# Designing a minibinder for glutamate-1-semialdehyde 2,1-aminomutase

The target is glutamate-1-semialdehyde 2,1-aminomutase from Cryptococcus neoformans var. grubii.

Target sequence: MKKFDAREEGAISHGRTFNNSPLTMVAGATAMERILTEDALKNLNALGDWMKEEINKMFTSDESPFLMTGLGSINQFHCTLSSNQNQVLDLLFFNLLERGFWITERGLVSLSFAMTEEDVQRFIVASVEATQKVKATLK

Starting binder: EDLLDLLFARFDPKHSEDVRRRLREPLRAIQASGPDDFPAVYERNREALREVRREIAAEELRRRAQ

Folding the sequences together gives this model.
């Protein structure tokens, strides 16, 4: 149980919005923490679903040798070619890394809470560019 | 390049530039290989790429331990 004492000595004279953080905890902090966490996860999962949908639209339009599957914040690139699938996925990984995005060596994409909607939009663009470059290598 | 710079700028700007520098040559070689040579050129560059990947993974593990 958190005490509501504002023990910041300088804050006695002025009161600070930051110094009200303990008061937020007292206003049902445990229940509020769970609600905020659930909302954050819901938003992250919605962002991941949207990312997958947009990327797959572009893969269809480009006749890309890639497909994305997944649910929520966890998604997976797959190579649709019949050979060299792991090498092709490795090449995609490094092309995305060069463009500023870290995924896994097998094409797993795990969104983090640090990524914004703008970051994901840029990831979609980077994914299209990277897969186009991989496709050009293999034509 | 923008988002990798943002991610590594949160950790270390020199690390972000170092990663890009180490990727440049092996990626250029592989991307120029064409379909017939791709498996062989990939294999010749695989160790260099795996070293960079290991370095990135180690950095992520260190960040998660904090």

All structures and binding outcomes here are computed predictions, not measurements.

## The helices and their neighbouring loops

Round 1 combines E1W, I30S and P35K. Following these swaps, the binder is predicted to bind far more weakly. In the starting design, E1 has no stable partner, I30 rests against target L91, and P35 meets target L138 and K139. The variant cannot be placed reliably on the target. Lost nonpolar packing is a plausible cause, but no single swap can be blamed. The starting design remains the current lead.

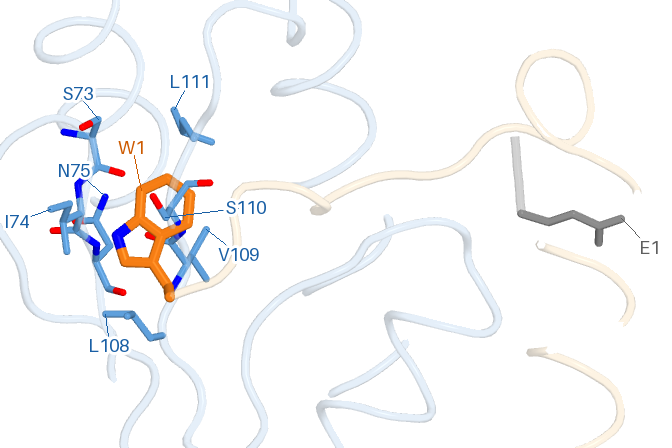
E1W overlaid on the earlier pose, with the old side chain gray, the new one orange, and target residues including I74, L108 and L111 blue. Only one of the repeated predictions is pictured each time, with dashes for its possible hydrogen bonds; some don't hold up in repeat predictions, and the text doesn't count them.

Round 2 brings L4F, F11V and F38W. Of the two designs, the better predicted binder by far is the variant, which becomes the current lead. Binder positions 4 and 11, previously without stable contacts, both reach target W102, and V11 forms a backbone hydrogen bond with target G100. In helix 2, W38 keeps the contacts with target Q87, V88, L91 and L138 and adds N84 and T137. The larger ring may fill this patch better, though the swaps' contributions cannot be separated.

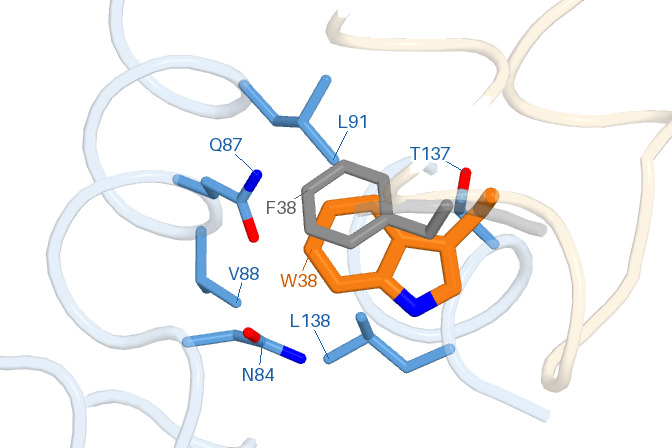
F38W with target N84, Q87, V88, L91, T137 and L138.

Round 3 tries F4V, D5E and Y42Q. The takeaway: predicted binding deteriorates sharply, and the swaps are dropped. In the current lead, F4 lies against target W102, D5 grazes target W102 and T104, and Y42 hydrogen-bonds to target D90 while touching Q87 and L91. Removing two aromatic rings may cost packing, but the variant has no dependable pose to confirm this.

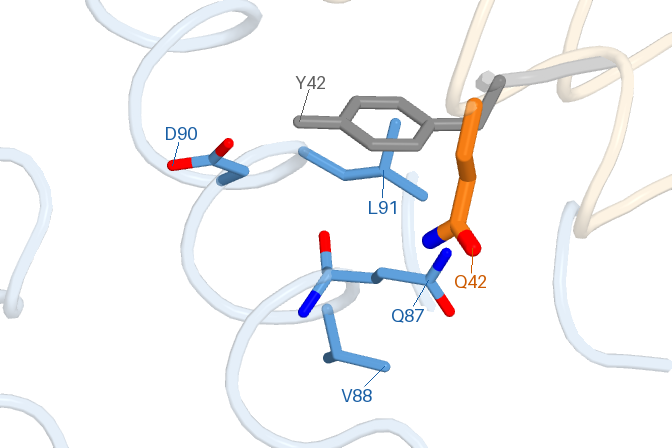
Y42Q overlaid on the earlier pose, with target Q87, V88, D90 and L91.

Round 4 tests F8Y. Following this swap, the binder is expected to bind about as strongly as before, so F8 stays. In the binder's N-terminal loop, F8 only brushes target W102, whereas Y8 makes a backbone hydrogen bond with target G100. Binder A9 and V11 lose their backbone bonds to the target, and R10 its salt bridge to target D119, suggesting a rearrangement without net benefit.

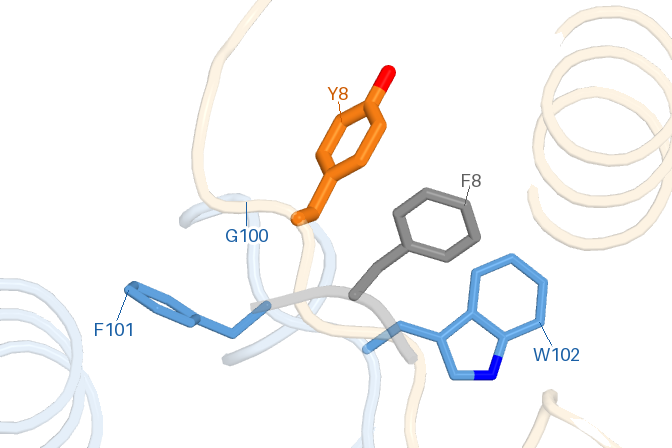
F8Y with target G100, F101 and W102, the old binder overlaid on the new pose.

Round 5 combines D5A, L27I and G34R. Between the current lead and this variant, the predictions strongly favor the current lead. Its D5 and G34 only skim the target, while L27, in helix 1, sits against target F94, N95 and E98. Isoleucine branches closer to the backbone and might fit poorly there, but the variant's placement is uncertain and any of the swaps could be responsible.

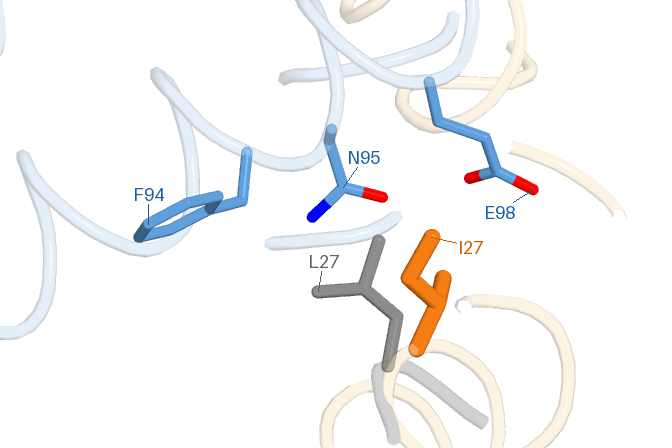
L27I overlaid on the earlier pose, with target F94, N95 and E98.

## The target-facing sides of the helices

Round 6 tests Y42H. The takeaway is a steep fall in predicted binding, so Y42 stays. Tyrosine combines a broad ring, lying against target Q87 and L91, with a hydrogen bond to target D90. The shorter histidine may be unable to do both jobs, although its complex is too uncertain to inspect.

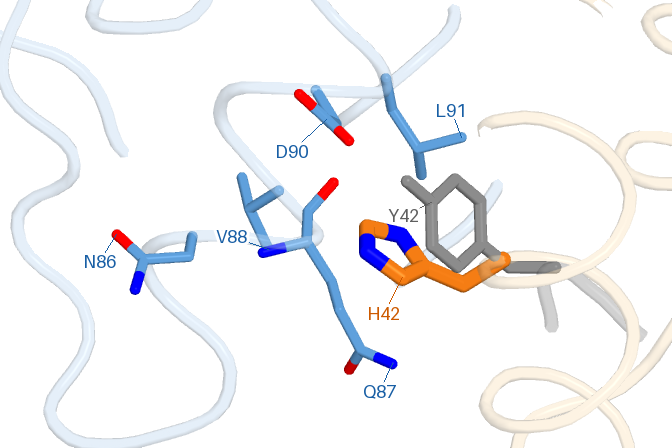
Y42H overlaid on the earlier pose, with target Q87, D90 and L91.

Round 7 tests R53A. Following this swap, the binder is predicted to bind more strongly, and it becomes the current lead. In helix 2, R53 touches target F93, L97 and W102 and forms a salt bridge with E105. Alanine keeps only F93 and W102, while binder Y42 gains target F94. A small nonpolar residue may suit this largely hydrophobic surface well enough to outweigh the lost salt bridge.

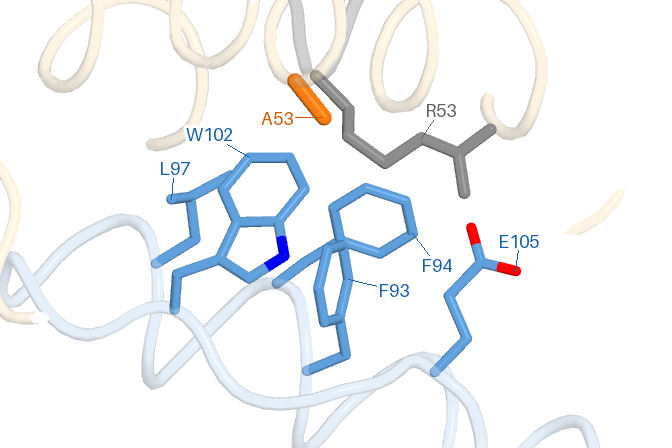
R53A with target F93, F94, L97, W102 and E105.

Round 8 tries R20F. Of the current lead and the variant, neither is clearly the better predicted binder, so R20 stays. This helix 1 arginine hydrogen-bonds to the backbone of target E98 and touches G100. Phenylalanine simply leans on E98, and binder L27, Q31 and I56 shed some packing. The contacts do not explain why these losses cost so little.

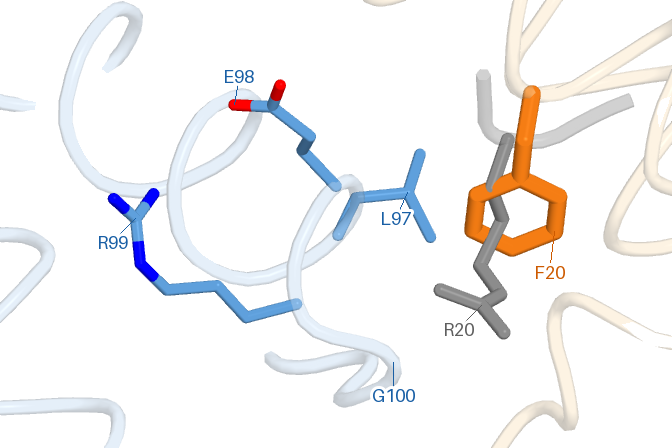
R20F with target L97, E98, R99 and G100.

Round 9 tests Q31K. Here the takeaway is that predicted binding holds steady, and Q31 is kept. Both side chains reach from helix 1 to target T137, and binder F4 picks up target F93. Glutamine and lysine each have a flexible carbon stem, which may be all this contact needs.

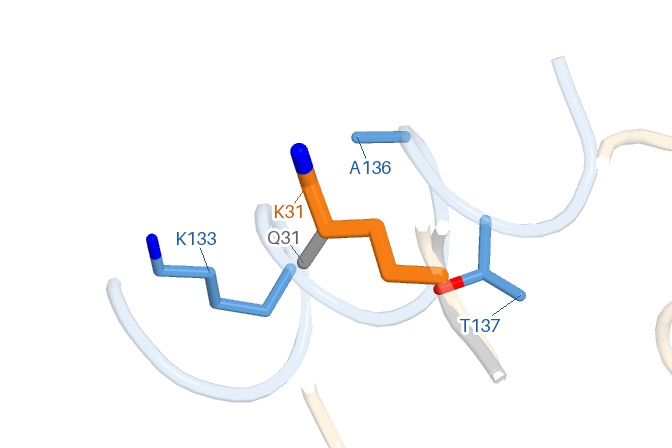
Q31K with target K133, A136 and T137.

## The N-terminal loop and the aromatic residues of helix 2

Round 10 tries R10P. With this swap, modelled binding is about as strong as before, and the current lead stands. Binder R10 touches target F101 and pairs with D119, but also lies near the target's positive R122. Proline keeps F101 and adds target M115. Losing an attraction and a repulsion together may roughly cancel out.

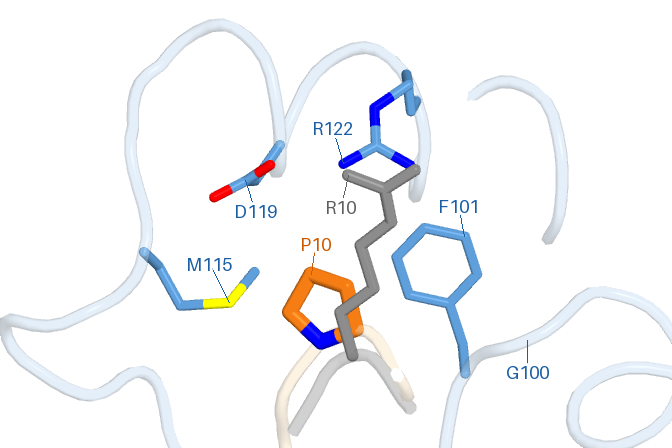
R10P with target F101, M115, D119 and R122.

Round 11 tests Y42I. Of the two designs, the current lead is predicted to bind far better. Isoleucine still touches target Q87 and L91, but loses F94 and the hydrogen bond to D90. A new salt bridge from binder R46 to target D90 does not make up the difference. Together with Y42H, this suggests that the site needs tyrosine's combination of reach, ring and hydroxyl.

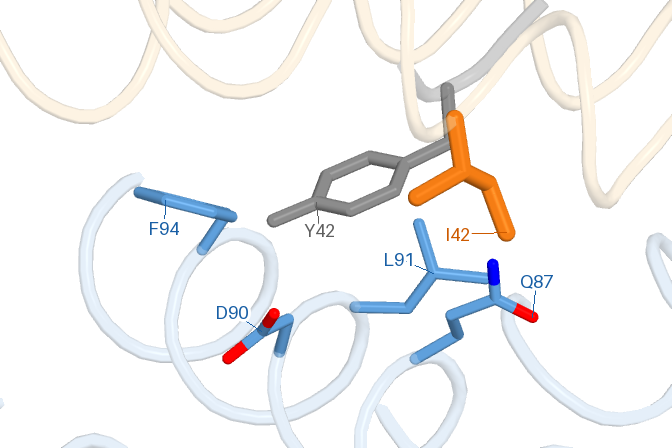
Y42I with target Q87, D90, L91 and F94.

Round 12 combines F8V, G34W and W38L. The upshot: computed binding deteriorates greatly, and none is kept. In the model of the current lead, F8 now nestles among target F101, I103, V109, S110, L111, M115 and F123. Binder W38 covers the patch around target V88 and L138, while G34 grazes target T137. Shrinking both aromatics could leave gaps, or tryptophan could strain the loop at 34; without a reliable pose, the cause stays open.

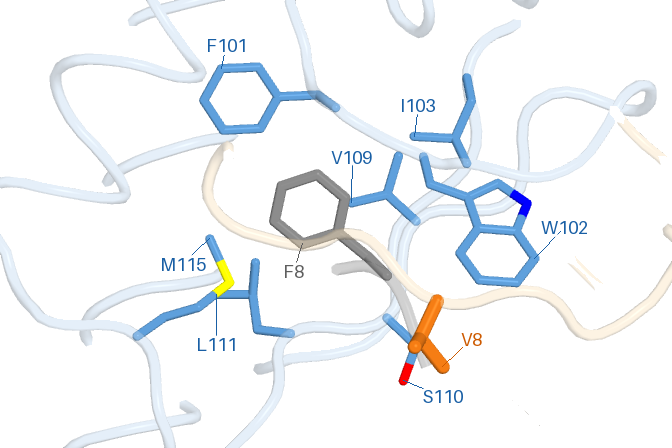
F8V with target F101, I103, V109, L111 and M115.

Round 13 tests L7G. Following this swap, the binder is expected to bind more strongly, and it becomes the current lead. L7 only brushes target S112, and G7 only brushes target W102. The larger changes are nearby: binder L3 gains packing against target F93 and a backbone hydrogen bond to E105, although binder D2 approaches that same negative residue and F8 loses target F101. Glycine's flexibility may let the loop settle more favorably.

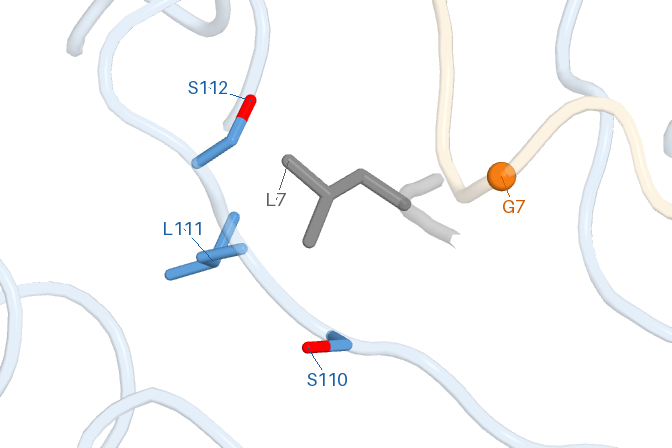
L7G with target S110, L111 and S112.

## Helix contacts and the loop pocket

Round 14 tries L27R. Between the current lead and the variant, the stronger predicted binder by a wide margin is the current lead. Its L27 lies against target F94 and N95, whereas the variant finds no convincing placement. A long, charged side chain probably disrupts the close fit that leucine offers beside the target's aromatic ring.

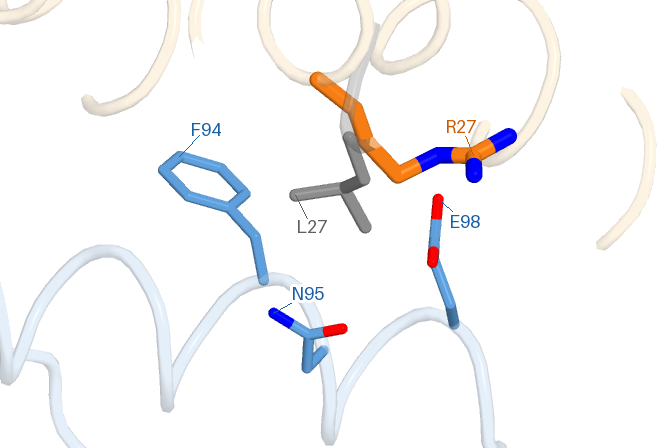
L27R with target F94, N95 and E98.

Round 15 tests F8L. The takeaway: modelled binding holds steady, and F8 stays. Leucine retains target V109, L111, M115 and F123, loses I103, and makes a backbone hydrogen bond with S110. Elsewhere, binder F4 gains a backbone bond to target W102, while R24 loses its salt bridge to target E98. The pocket appears to accept a sizeable hydrophobic residue without requiring a ring.

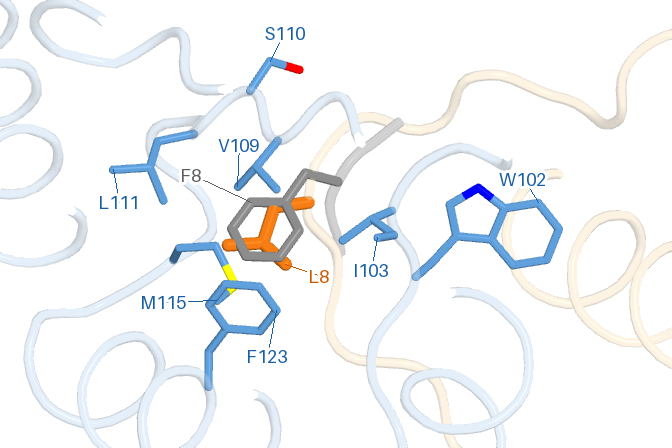
F8L with target I103, V109, S110, L111, M115 and F123.

Round 16 tries E43R. After this swap, the binder is predicted to bind much as before, so E43 stays. Glutamate hydrogen-bonds from helix 2 to target Q87, while arginine finds no lasting partner. The bond probably contributes little, as is common where water competes for polar groups.

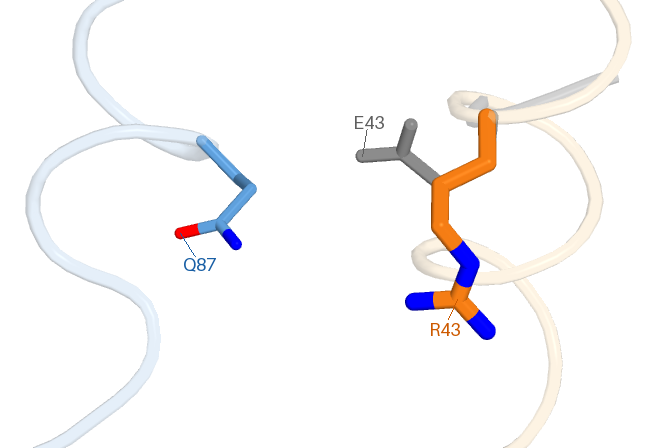
E43R with target Q87.

Round 17 combines V11Q, L27E and A57R. Of the two designs, the far better predicted binder is the current lead. Q11 loses the backbone bond that V11 makes with target G100, while position 57 touches target W102 either way. E27 hydrogen-bonds to the backbone of target N95, but gives up F94 and brings negative charge close to E98. Binder L3 also loses target F93 and E105. The result fits a dislike of charge at 27, as with L27R, but does not isolate it.

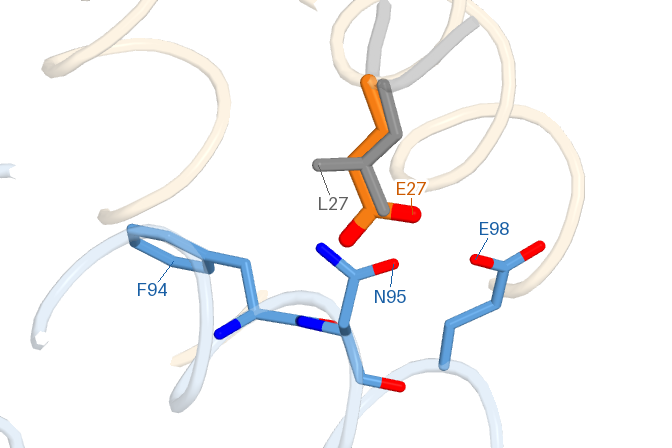
L27E with target F94, N95 and E98.

## The whole interface

The best design overall comes from round 13. It carries L4F, L7G, F11V, F38W and R53A, has a confidently modelled interface, and is predicted to bind far better than the start.

Final binder: EDLFDLGFARVDPKHSEDVRRRLREPLRAIQASGPDDWPAVYERNREALREVAREIAAEELRRRAQ

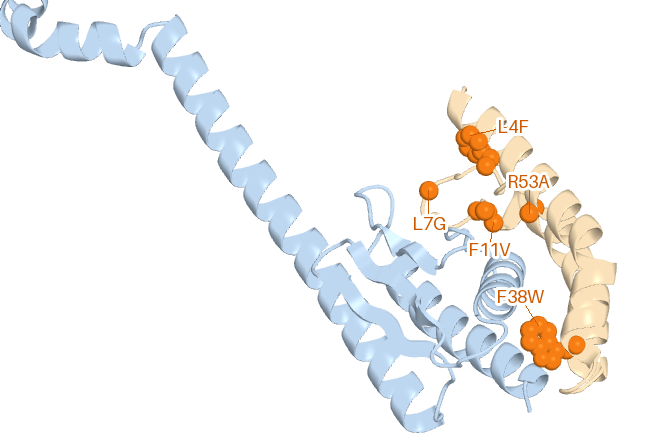
The final complex, with the target pale blue, the binder pale orange, and side chains that differ from the start as orange spheres.

The predictions favor a binder that covers the target's hydrophobic stretch around L91, F94, L97 and W102. Single swaps give the clearest support to tyrosine at binder position 42, bonded to target D90, to leucine at 27 against target F94, and to alanine over arginine at 53. Tryptophan at 38 packs broadly, though its predicted benefit is seen only alongside F4 and V11.

In the binder's N-terminal loop, the models favor glycine at 7, phenylalanine or leucine at 8, and backbone pairing of positions 9 and 11 with target W102 and G100. Binder positions 10, 20, 31 and 43 each tolerate the replacement tried. The predictions argue against histidine or isoleucine at 42, charge at 27, and shrinking several interface aromatics at once.